The target is a CRM domain-containing protein from Nitrosomonas.

Target sequence: MLELDMALRRQLTASAHHLNPVVTIGKDGLAESIISELDRSLLKHELIKIKVLEGDRDQRTSLLEKICLSLNAAPIKQIGKILIIYRINPDKKNVETTALSISKSGFKPKRKPKPAQRMKKALPRK

Starting nanobody, numbered sequentially along the chain: EVQLVESGGGLVQPGGSLTLSCAASGFTVSSYYMAWYRQAPGKKRELVAGVLSSGRPGYMDSVKGRFTISRDNAKNSVYLQMNSLRAEDTAVYYCAAEDLGDLFYDYWGQGTLVTVSS

Predicted complex (target, then binder):
């Protein structure tokens, strides 16, 4: 089970607010196919929501623990029937997160607004 | 009759090692999620380690690197190797079997005491 510091945990909780569940766990429980699907979803998205249709609050908490223990994921939050988990994927390349990725808050990093002067002179550091 | 019987607990010095065993009868462990829980006096029972039917293990952070769970389907048994034991590992350790297709049904052993003390 992955352990996170409190600052990262708070950031992930806020980021998860807008997510839709990617996996639903029904009465068939935590089958091997569900574990495999969760593992693939964590590799792809790192932060996911899971909807659990059955069980009381304590059973859903126990399920959250088993999921995170089996997948080496961090439990982020439990909200009713929703479980939120996180696992960093160190092999998650710079794919869709490049450049103008949605997560890049729109700040203009090193490829500054003066790309017009491209390679002719070094841009001043800000 | 379904039973899980733990063994291997005892008194050990800090830094020492123990191997816990869990023998199942009345059912086969091969298709079950097998887990070790522990409960210290006055505390809630906590999940320590678990192993999927596929053999994928998982550990709580405080024991990762020190404890190893394994299953032996041929012997219908599950083991917990505990190394580098600490005083905070003192607890009654329970073996549990859970049917992955039934979230609300499981089997429990009676527990085996592990005491880590100078």
């Amino acid at each position: 089970m992955l352990e996170l510091d409190m600052a990262l945990r708070r950031q992930l909780t806020a980021s998860a607010h807008h997510l839709n569940p990617v996996v639903t766990i029904g009465k068939d429980g935590l089958a091997e196919s569900i574990i495999s699907e969760l593992d693939r979803s964590l590799l792809k998205h790192e932060l996911i929501k899971i909807k659990v249709l059955e069980g009381d609050r304590d059973q859903r908490t126990s399920l959250l623990e088993k999921i995170c223990l089996s997948l080496n994921a961090a439990p982020i939050k439990q909200i009713g029937k929703i479980l939120i988990i996180y696992r960093i994927n160190p092999d998650k390349k710079n794919v869709e997160t490049t450049a103008l990725s949605i997560s890049k808050s729109g700040f203009k990093p090193k490829r500054k607004p003066k790309p017009a002067q491209r390679m002719k002179k070094a841009l001043p550091r800000k | 009759e379904v039973q899980l019987v733990e063994s291997g607990g005892g008194l050990v010095q800090p830094g020492g090692s123990l191997t816990l065993s869990c023998a199942a009868s009345g059912f086969t462990v091969s298709s079950y999620y097998m887990a070790w829980y522990r409960q210290a006096p006055g505390k809630k029972r906590e999940l320590v380690a678990g192993v999927l039917s596929s053999g994928r293990p998982g550990y709580m952070d405080s024991v990762k690197g020190r404890f190893t769970i394994s299953r032996d389907n041929a012997k219908n048994s599950v083991y917990l190797q505990m190394n580098s034991l600490r005083a905070e590992d003192t607890a009654v350790y329970y073996c549990a079997a859970e049917d992955l297709g039934d979230l609300f049904y499981d089997y429990w052993g009676q527990g085996t005491l592990v005491t880590v003390s100078s």

The effect of each sequence change is inferred from a predicted interface, so structures and outcomes alike are computed, not measured.

## Tyrosine at 100

What does L100→Y do in the binder's CDR3? Computed binding goes down. The leucine rests against target L30, and their backbones share a hydrogen bond. The tyrosine variant cannot be placed reliably, perhaps because the ring is too bulky for so close an approach. The starting design remains the parent.

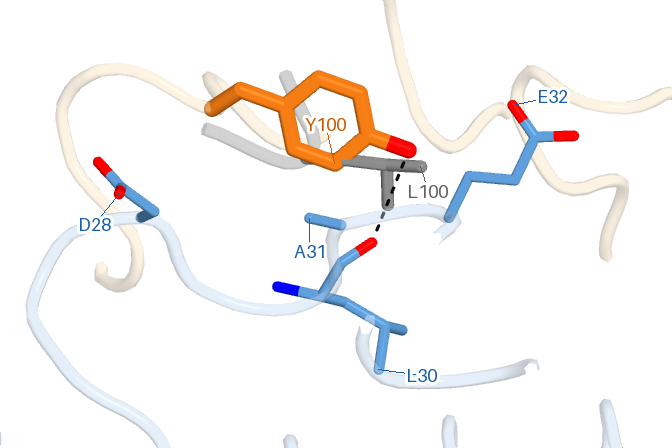
L100→Y, with the old side chain gray, the new one orange, and target D28, L30, A31 and E32 blue. These views use one predicted model apiece and draw its polar contacts as dashes; the text goes by what most predictions agree on, which may be fewer bonds.

## Tryptophan at 59

How does Y59→W fare in CDR2? It makes a far poorer predicted binder. Binder Y59 forms a backbone hydrogen bond with target M1. Tryptophan could in principle keep that bond, yet no dependable pose emerges, suggesting that the larger ring fits badly.

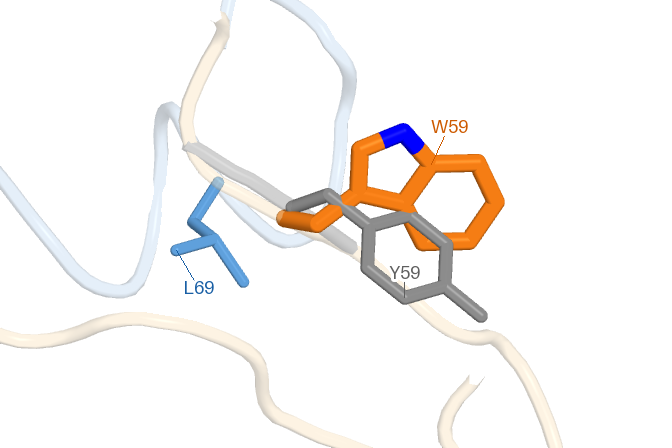
Y59→W laid onto the parent's pose, near target L69.

## Arginine at 53

What follows from S53→R, also in CDR2? The swap is predicted to be very damaging. The serine has no consistent target contact, and with arginine the binder's placement is uncertain, so the contacts do not explain the loss.

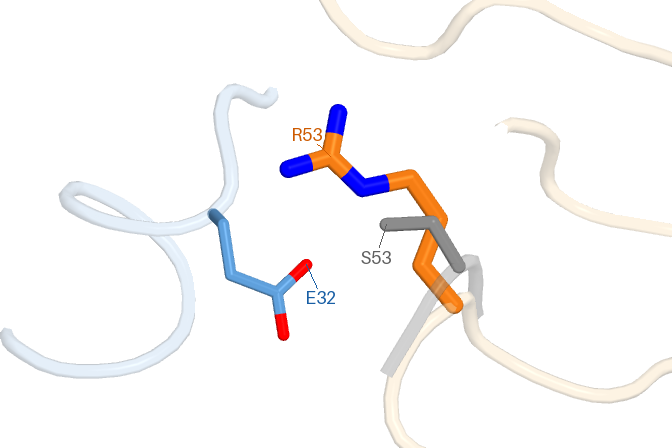
S53→R beside target E32.

## Alanine at 50

Does the methyl group added by G50→A matter? Yes, it brings a large predicted loss. This CDR2 glycine only grazes target L69, and the variant has no convincing pose. The position may lack room for a side chain or need glycine's backbone freedom.

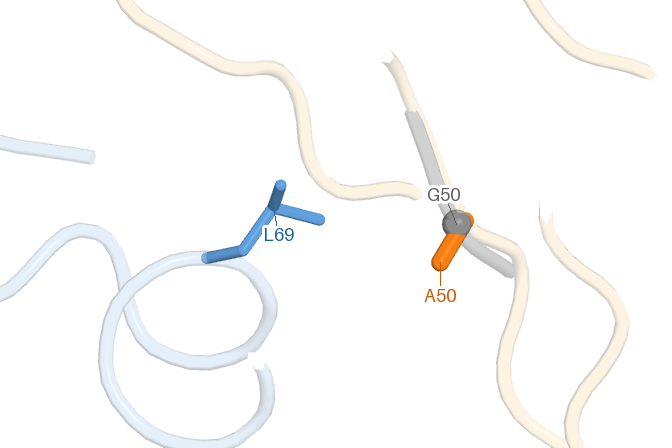
G50→A overlaid on the parent's pose, with target L69.

## Tyrosine at 98

What happens with E98→Y in CDR3? Computed binding falls sharply. The glutamate lies against target K66 and forms a salt bridge with it. Neutral tyrosine cannot pair charges with the lysine, which may contribute to this variant's lack of a reliable pose.

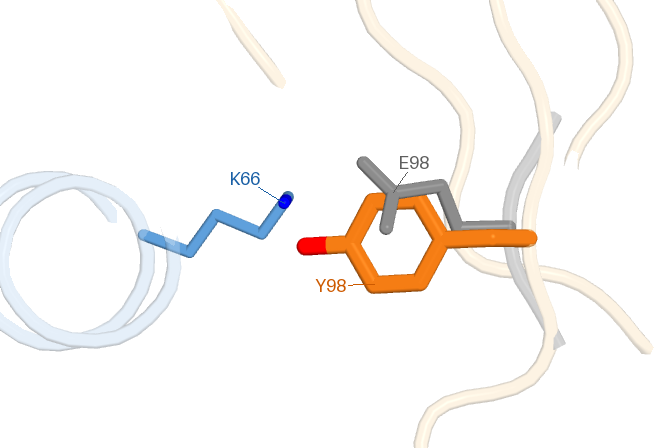
E98→Y on the parent's pose, next to target K66.

## Lysine at 53

How does S53→K compare with the parent? It is a much poorer predicted binder. Again there is no steady serine contact to lose and no trustworthy new pose. Both long, positive side chains seem ill suited here, despite the acidic target E32 nearby.

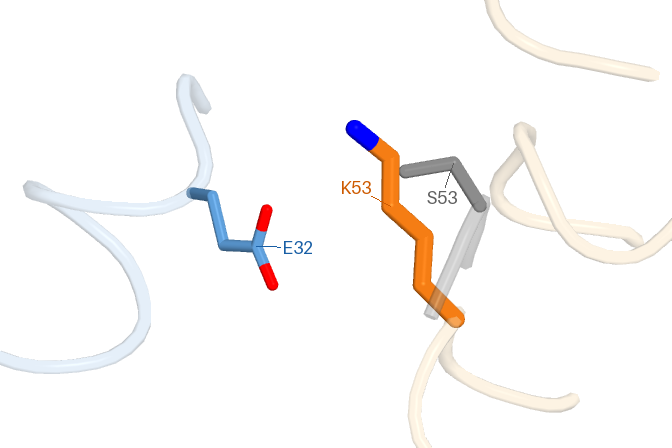
S53→K beside target E32.

## Tryptophan at 98

What about E98→W? It is predicted to be tolerated, with binding about level, and the parent stays. Tryptophan gives up the salt bridge but lies against target K66 and L69. In the shifted pose, binder D106 bridges to K66 instead, and binder M60 and K64 engage target M1. Meanwhile, binder Y33 and L47 leave K66, and binder L52 leaves target I35. These trades may cancel, suggesting that E98 is replaceable when other contacts compensate.

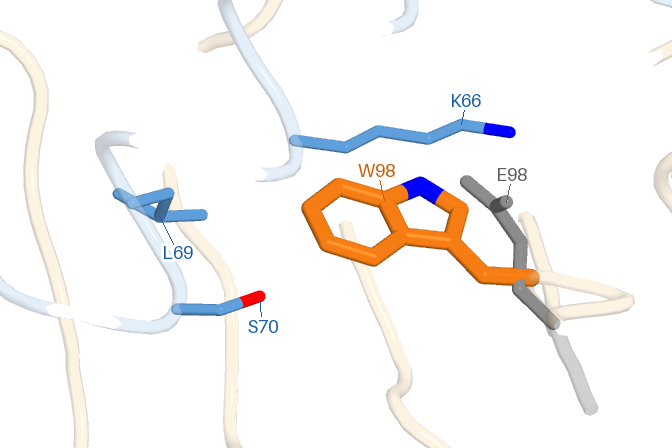
E98→W with the parent laid onto the new pose, near target K66, L69 and S70.

## Tyrosine at 104

What does F104→Y do in CDR3? It is predicted to strengthen binding, and this variant becomes the parent. Phenylalanine touches target G55 and Q59, while tyrosine, in a shifted pose, keeps Q59. Its hydroxyl may suit this polar patch, although no new hydrogen bond appears.

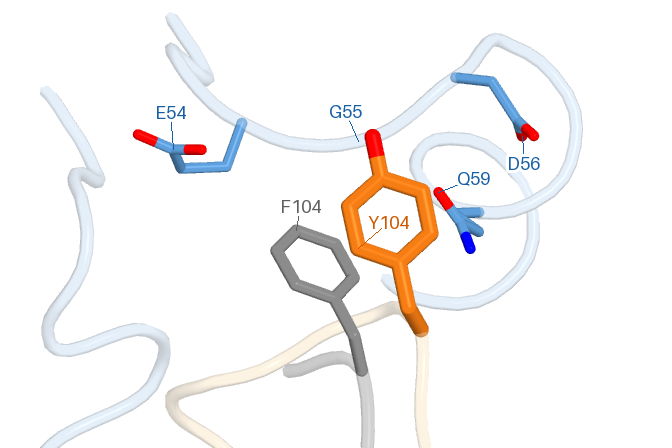
F104→Y among target E54, G55, D56 and Q59.

## Tryptophan at 33

How does CDR1 respond to Y33→W? Computed binding drops steeply. Either ring rests on target K66, but the binder moves. Its hydrogen bond to target E32 passes from S54 to S53, and its M60 meets target M1 and L69. The larger ring may force a less favorable seating.

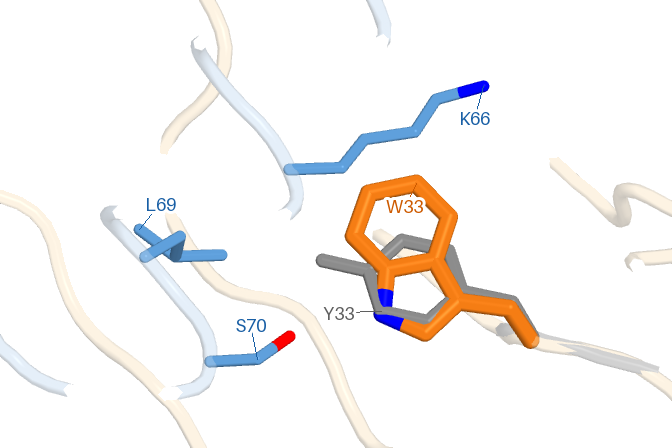
Y33→W with the parent laid onto the new pose, beside target K66, L69 and S70.

## Phenylalanine at 33 and 104

What if Y33→F/Y104→F removes two hydroxyls? The result is a large predicted loss. The parent's tyrosines contact target K66 and Q59 respectively, whereas the variant has no well-defined placement. Undoing the gain at 104 probably contributes, but this pair cannot show each swap's share.

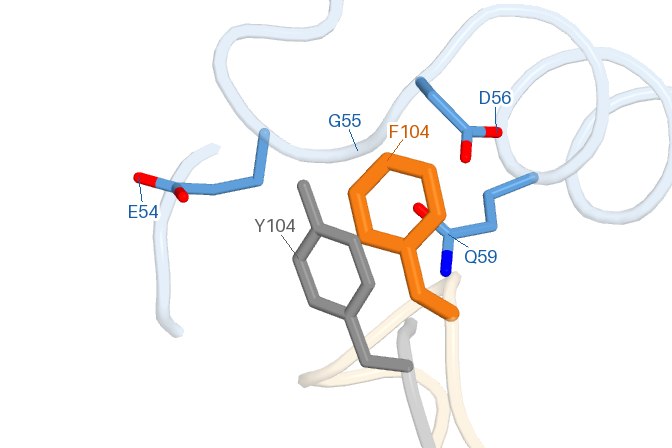
The Y104→F swap on the parent's pose, with target E54, G55, D56 and Q59.

## Tyrosine at 101

What comes of G101→Y in CDR3? The swap is predicted to weaken binding. Glycine skims the target loop at K27, D28 and G29, while tyrosine presses on target D28 and A31 as the pose shifts. The added contact may not repay the cost of losing a small, flexible residue.

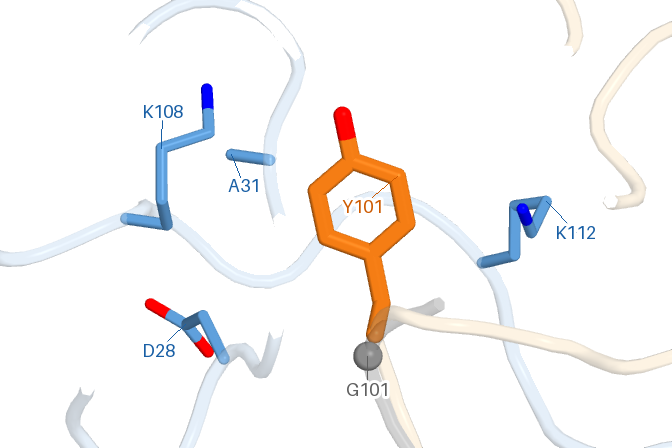
G101→Y with the parent overlaid on the new pose, showing target D28, A31, K108 and K112.

## Serine at 104

How does Y104→S fare? Computed binding goes up, and serine is carried forward in the new parent. Tyrosine leans on target Q59, whereas serine only brushes it in a shifted pose. The ring appears dispensable, and the progression from phenylalanine through tyrosine to serine suggests a preference for polarity.

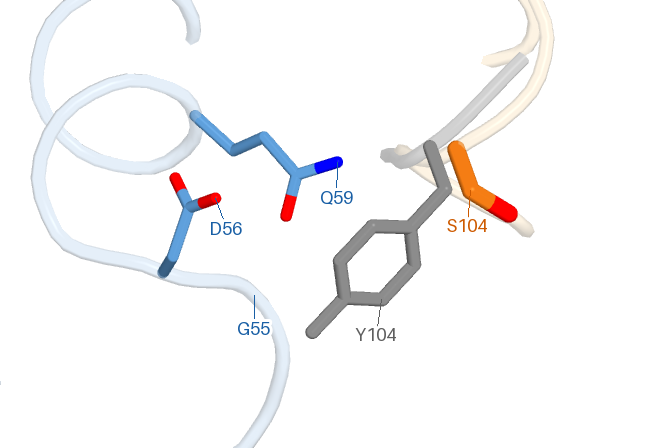
Y104→S near target G55, D56 and Q59.

## Tryptophan at 33, with S104

What does Y33→W do in this parent? Again it is predicted to be very damaging. The ring stays on target K66, and the displaced binder gains contacts with target M1, L69 and S70. However, binder Y37 loses its hydrogen bond to K66, while binder L52 and L100 part from target I35 and L30. Extra bulk here seems to disturb the wider interface.

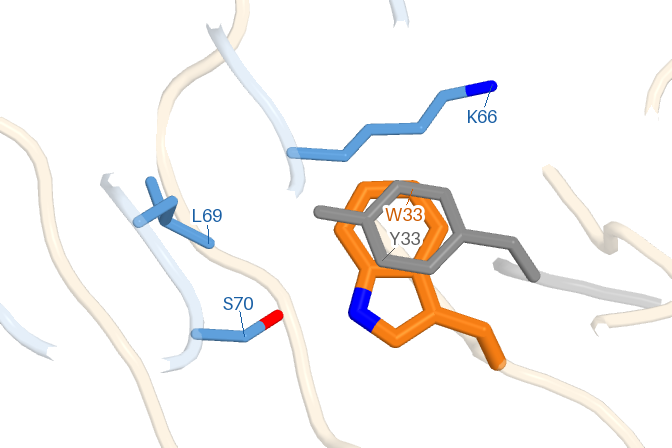
Y33→W beside target K66, L69 and S70.

## Aspartate at 98

What is the effect of shortening the acid with E98→D? The variant is a poorer predicted binder. Aspartate keeps the salt bridge to target K66 but no longer lies along the lysine. As the pose shifts, binder Y37 and L100 also lose K66, binder L103 trades target Q59 for E54, and binder L52 gains target S70. Charge alone seems insufficient, since glutamate and the tolerated tryptophan both offer K66 a surface to rest on.

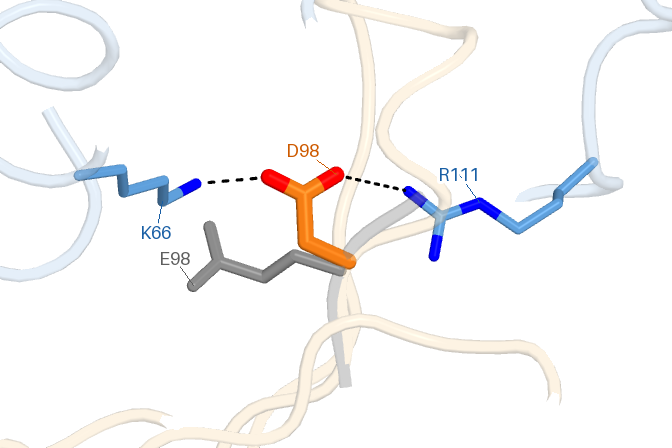
E98→D with the parent laid onto the new pose, showing target K66 and R111.

## Threonine at 105, glutamate at 106

What does Y105→T/D106→E do in CDR3? The pair is predicted to be advantageous, and the variant becomes the parent. Neither position holds a steady target contact before or after. The pose shifts, however, bringing binder L52, L100 and L103 against target L30, L63 and G55 respectively. The benefit is plausibly indirect, through better seating of these leucines, and cannot be assigned to either swap alone.

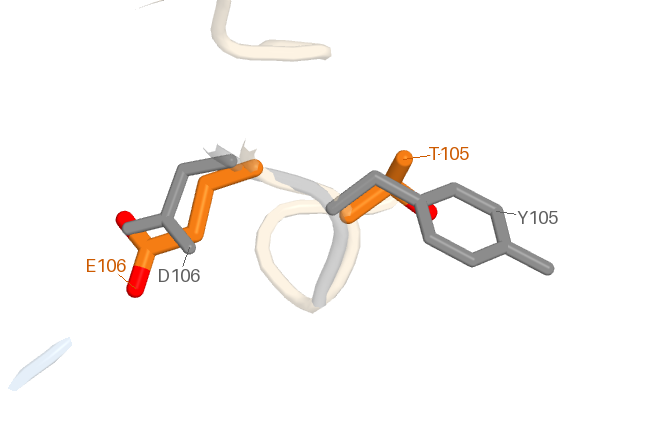
Y105→T/D106→E, with no target residue close enough to draw.

## Leucine at 54

How does S54→L play out in CDR2? It is predicted to weaken binding greatly. Serine lightly touches target E32, while leucine sits against it, placing a hydrophobic group beside a charge that probably prefers water. The three contacts just gained by binder L52, L100 and L103 disappear.

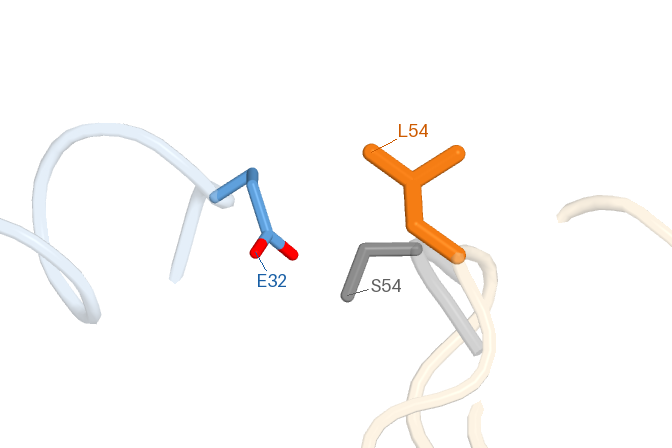
S54→L beside target E32.

## Lysine at 56

Does R56→K, which keeps the charge in CDR2, change anything? Computed binding goes down a long way. Arginine lies against target I35 and S70, but lysine only skims target S70 and L71. The same three leucine contacts vanish, although binder L100 regains its backbone hydrogen bond with target L30. Arginine's reach and flat end may be what matter.

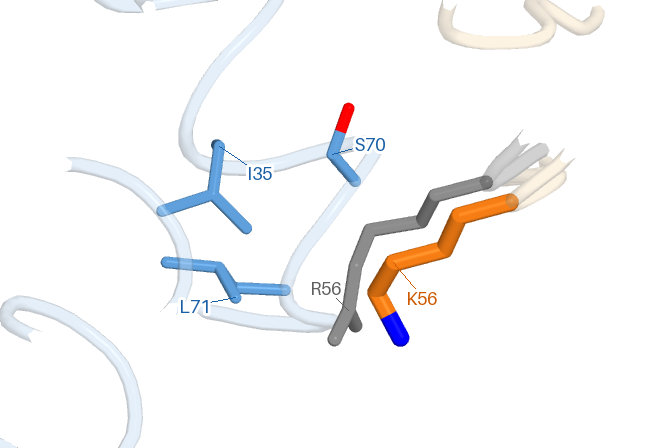
R56→K near target I35, S70 and L71.

## Phenylalanine at 33

What does Y33→F do alone? It gives a predicted loss. The ring still meets target K66, but the pose moves, separating binder L52, R56 and L100 from target L30, I35 and L63 respectively. Binder M60 reaches target M1, and R56 gains a salt bridge to target D39 while nearing the like-charged target R87. The tyrosine hydroxyl may help set the binder's orientation.

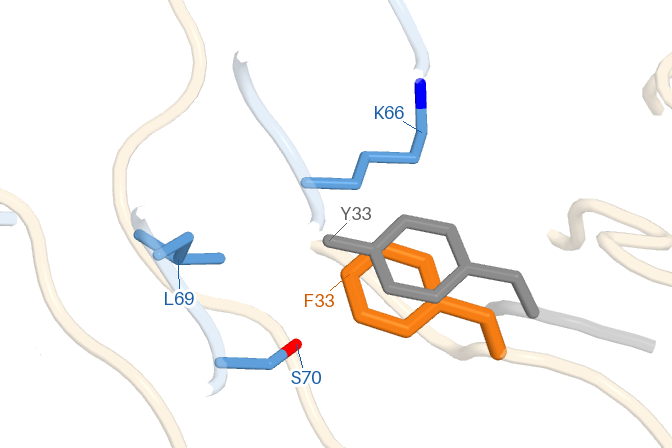
Y33→F beside target K66, L69 and S70.

## What this target wants

The best design carries F104→S/Y105→T/D106→E. It is a far better predicted binder than the start, with a confidently modelled interface.

Final sequence: EVQLVESGGGLVQPGGSLTLSCAASGFTVSSYYMAWYRQAPGKKRELVAGVLSSGRPGYMDSVKGRFTISRDNAKNSVYLQMNSLRAEDTAVYYCAAEDLGDLSTEYWGQGTLVTVSS

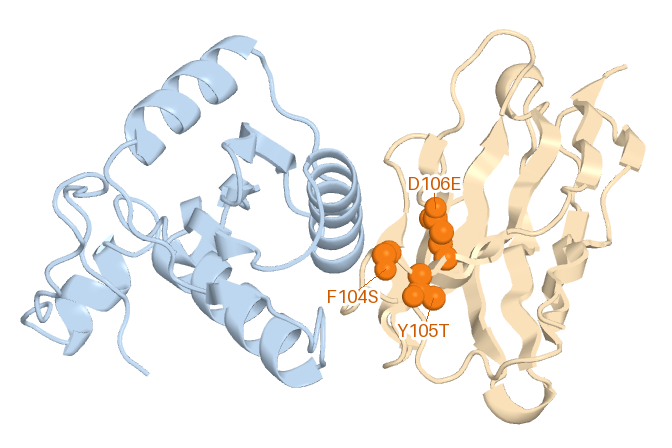
The whole final complex, with the target pale blue, the binder pale orange and the changed side chains as orange spheres.

The predictions favor surrounding target K66 with the binder's Y33 ring, a hydrogen bond from framework Y37, and E98, which supplies both charge and packing. They also favor hydrophobic contact from the binder's leucines: L52 on target L30, I35 and S70, L100 on target L30, L63 and K66, and L103 around target Q59 and L63. Binder R56 adds a long side chain across target I35 and S70. Further support comes from binder L47 on target E65 and L69, and from binder Y59, D61 and K64 meeting target M1, E3 and N72 respectively.

Elsewhere in the binder, the predictions favor glycine at 50 and 101, small polar serines at 53, 54 and 104, and T105 together with E106. They disfavor larger rings at 33 and 59, tyrosine at 98 or 100, long positive residues at 53, and leucine at 54. Even conservative swaps at 33, 56 and 98 lower computed binding, and each costs contacts elsewhere in the interface.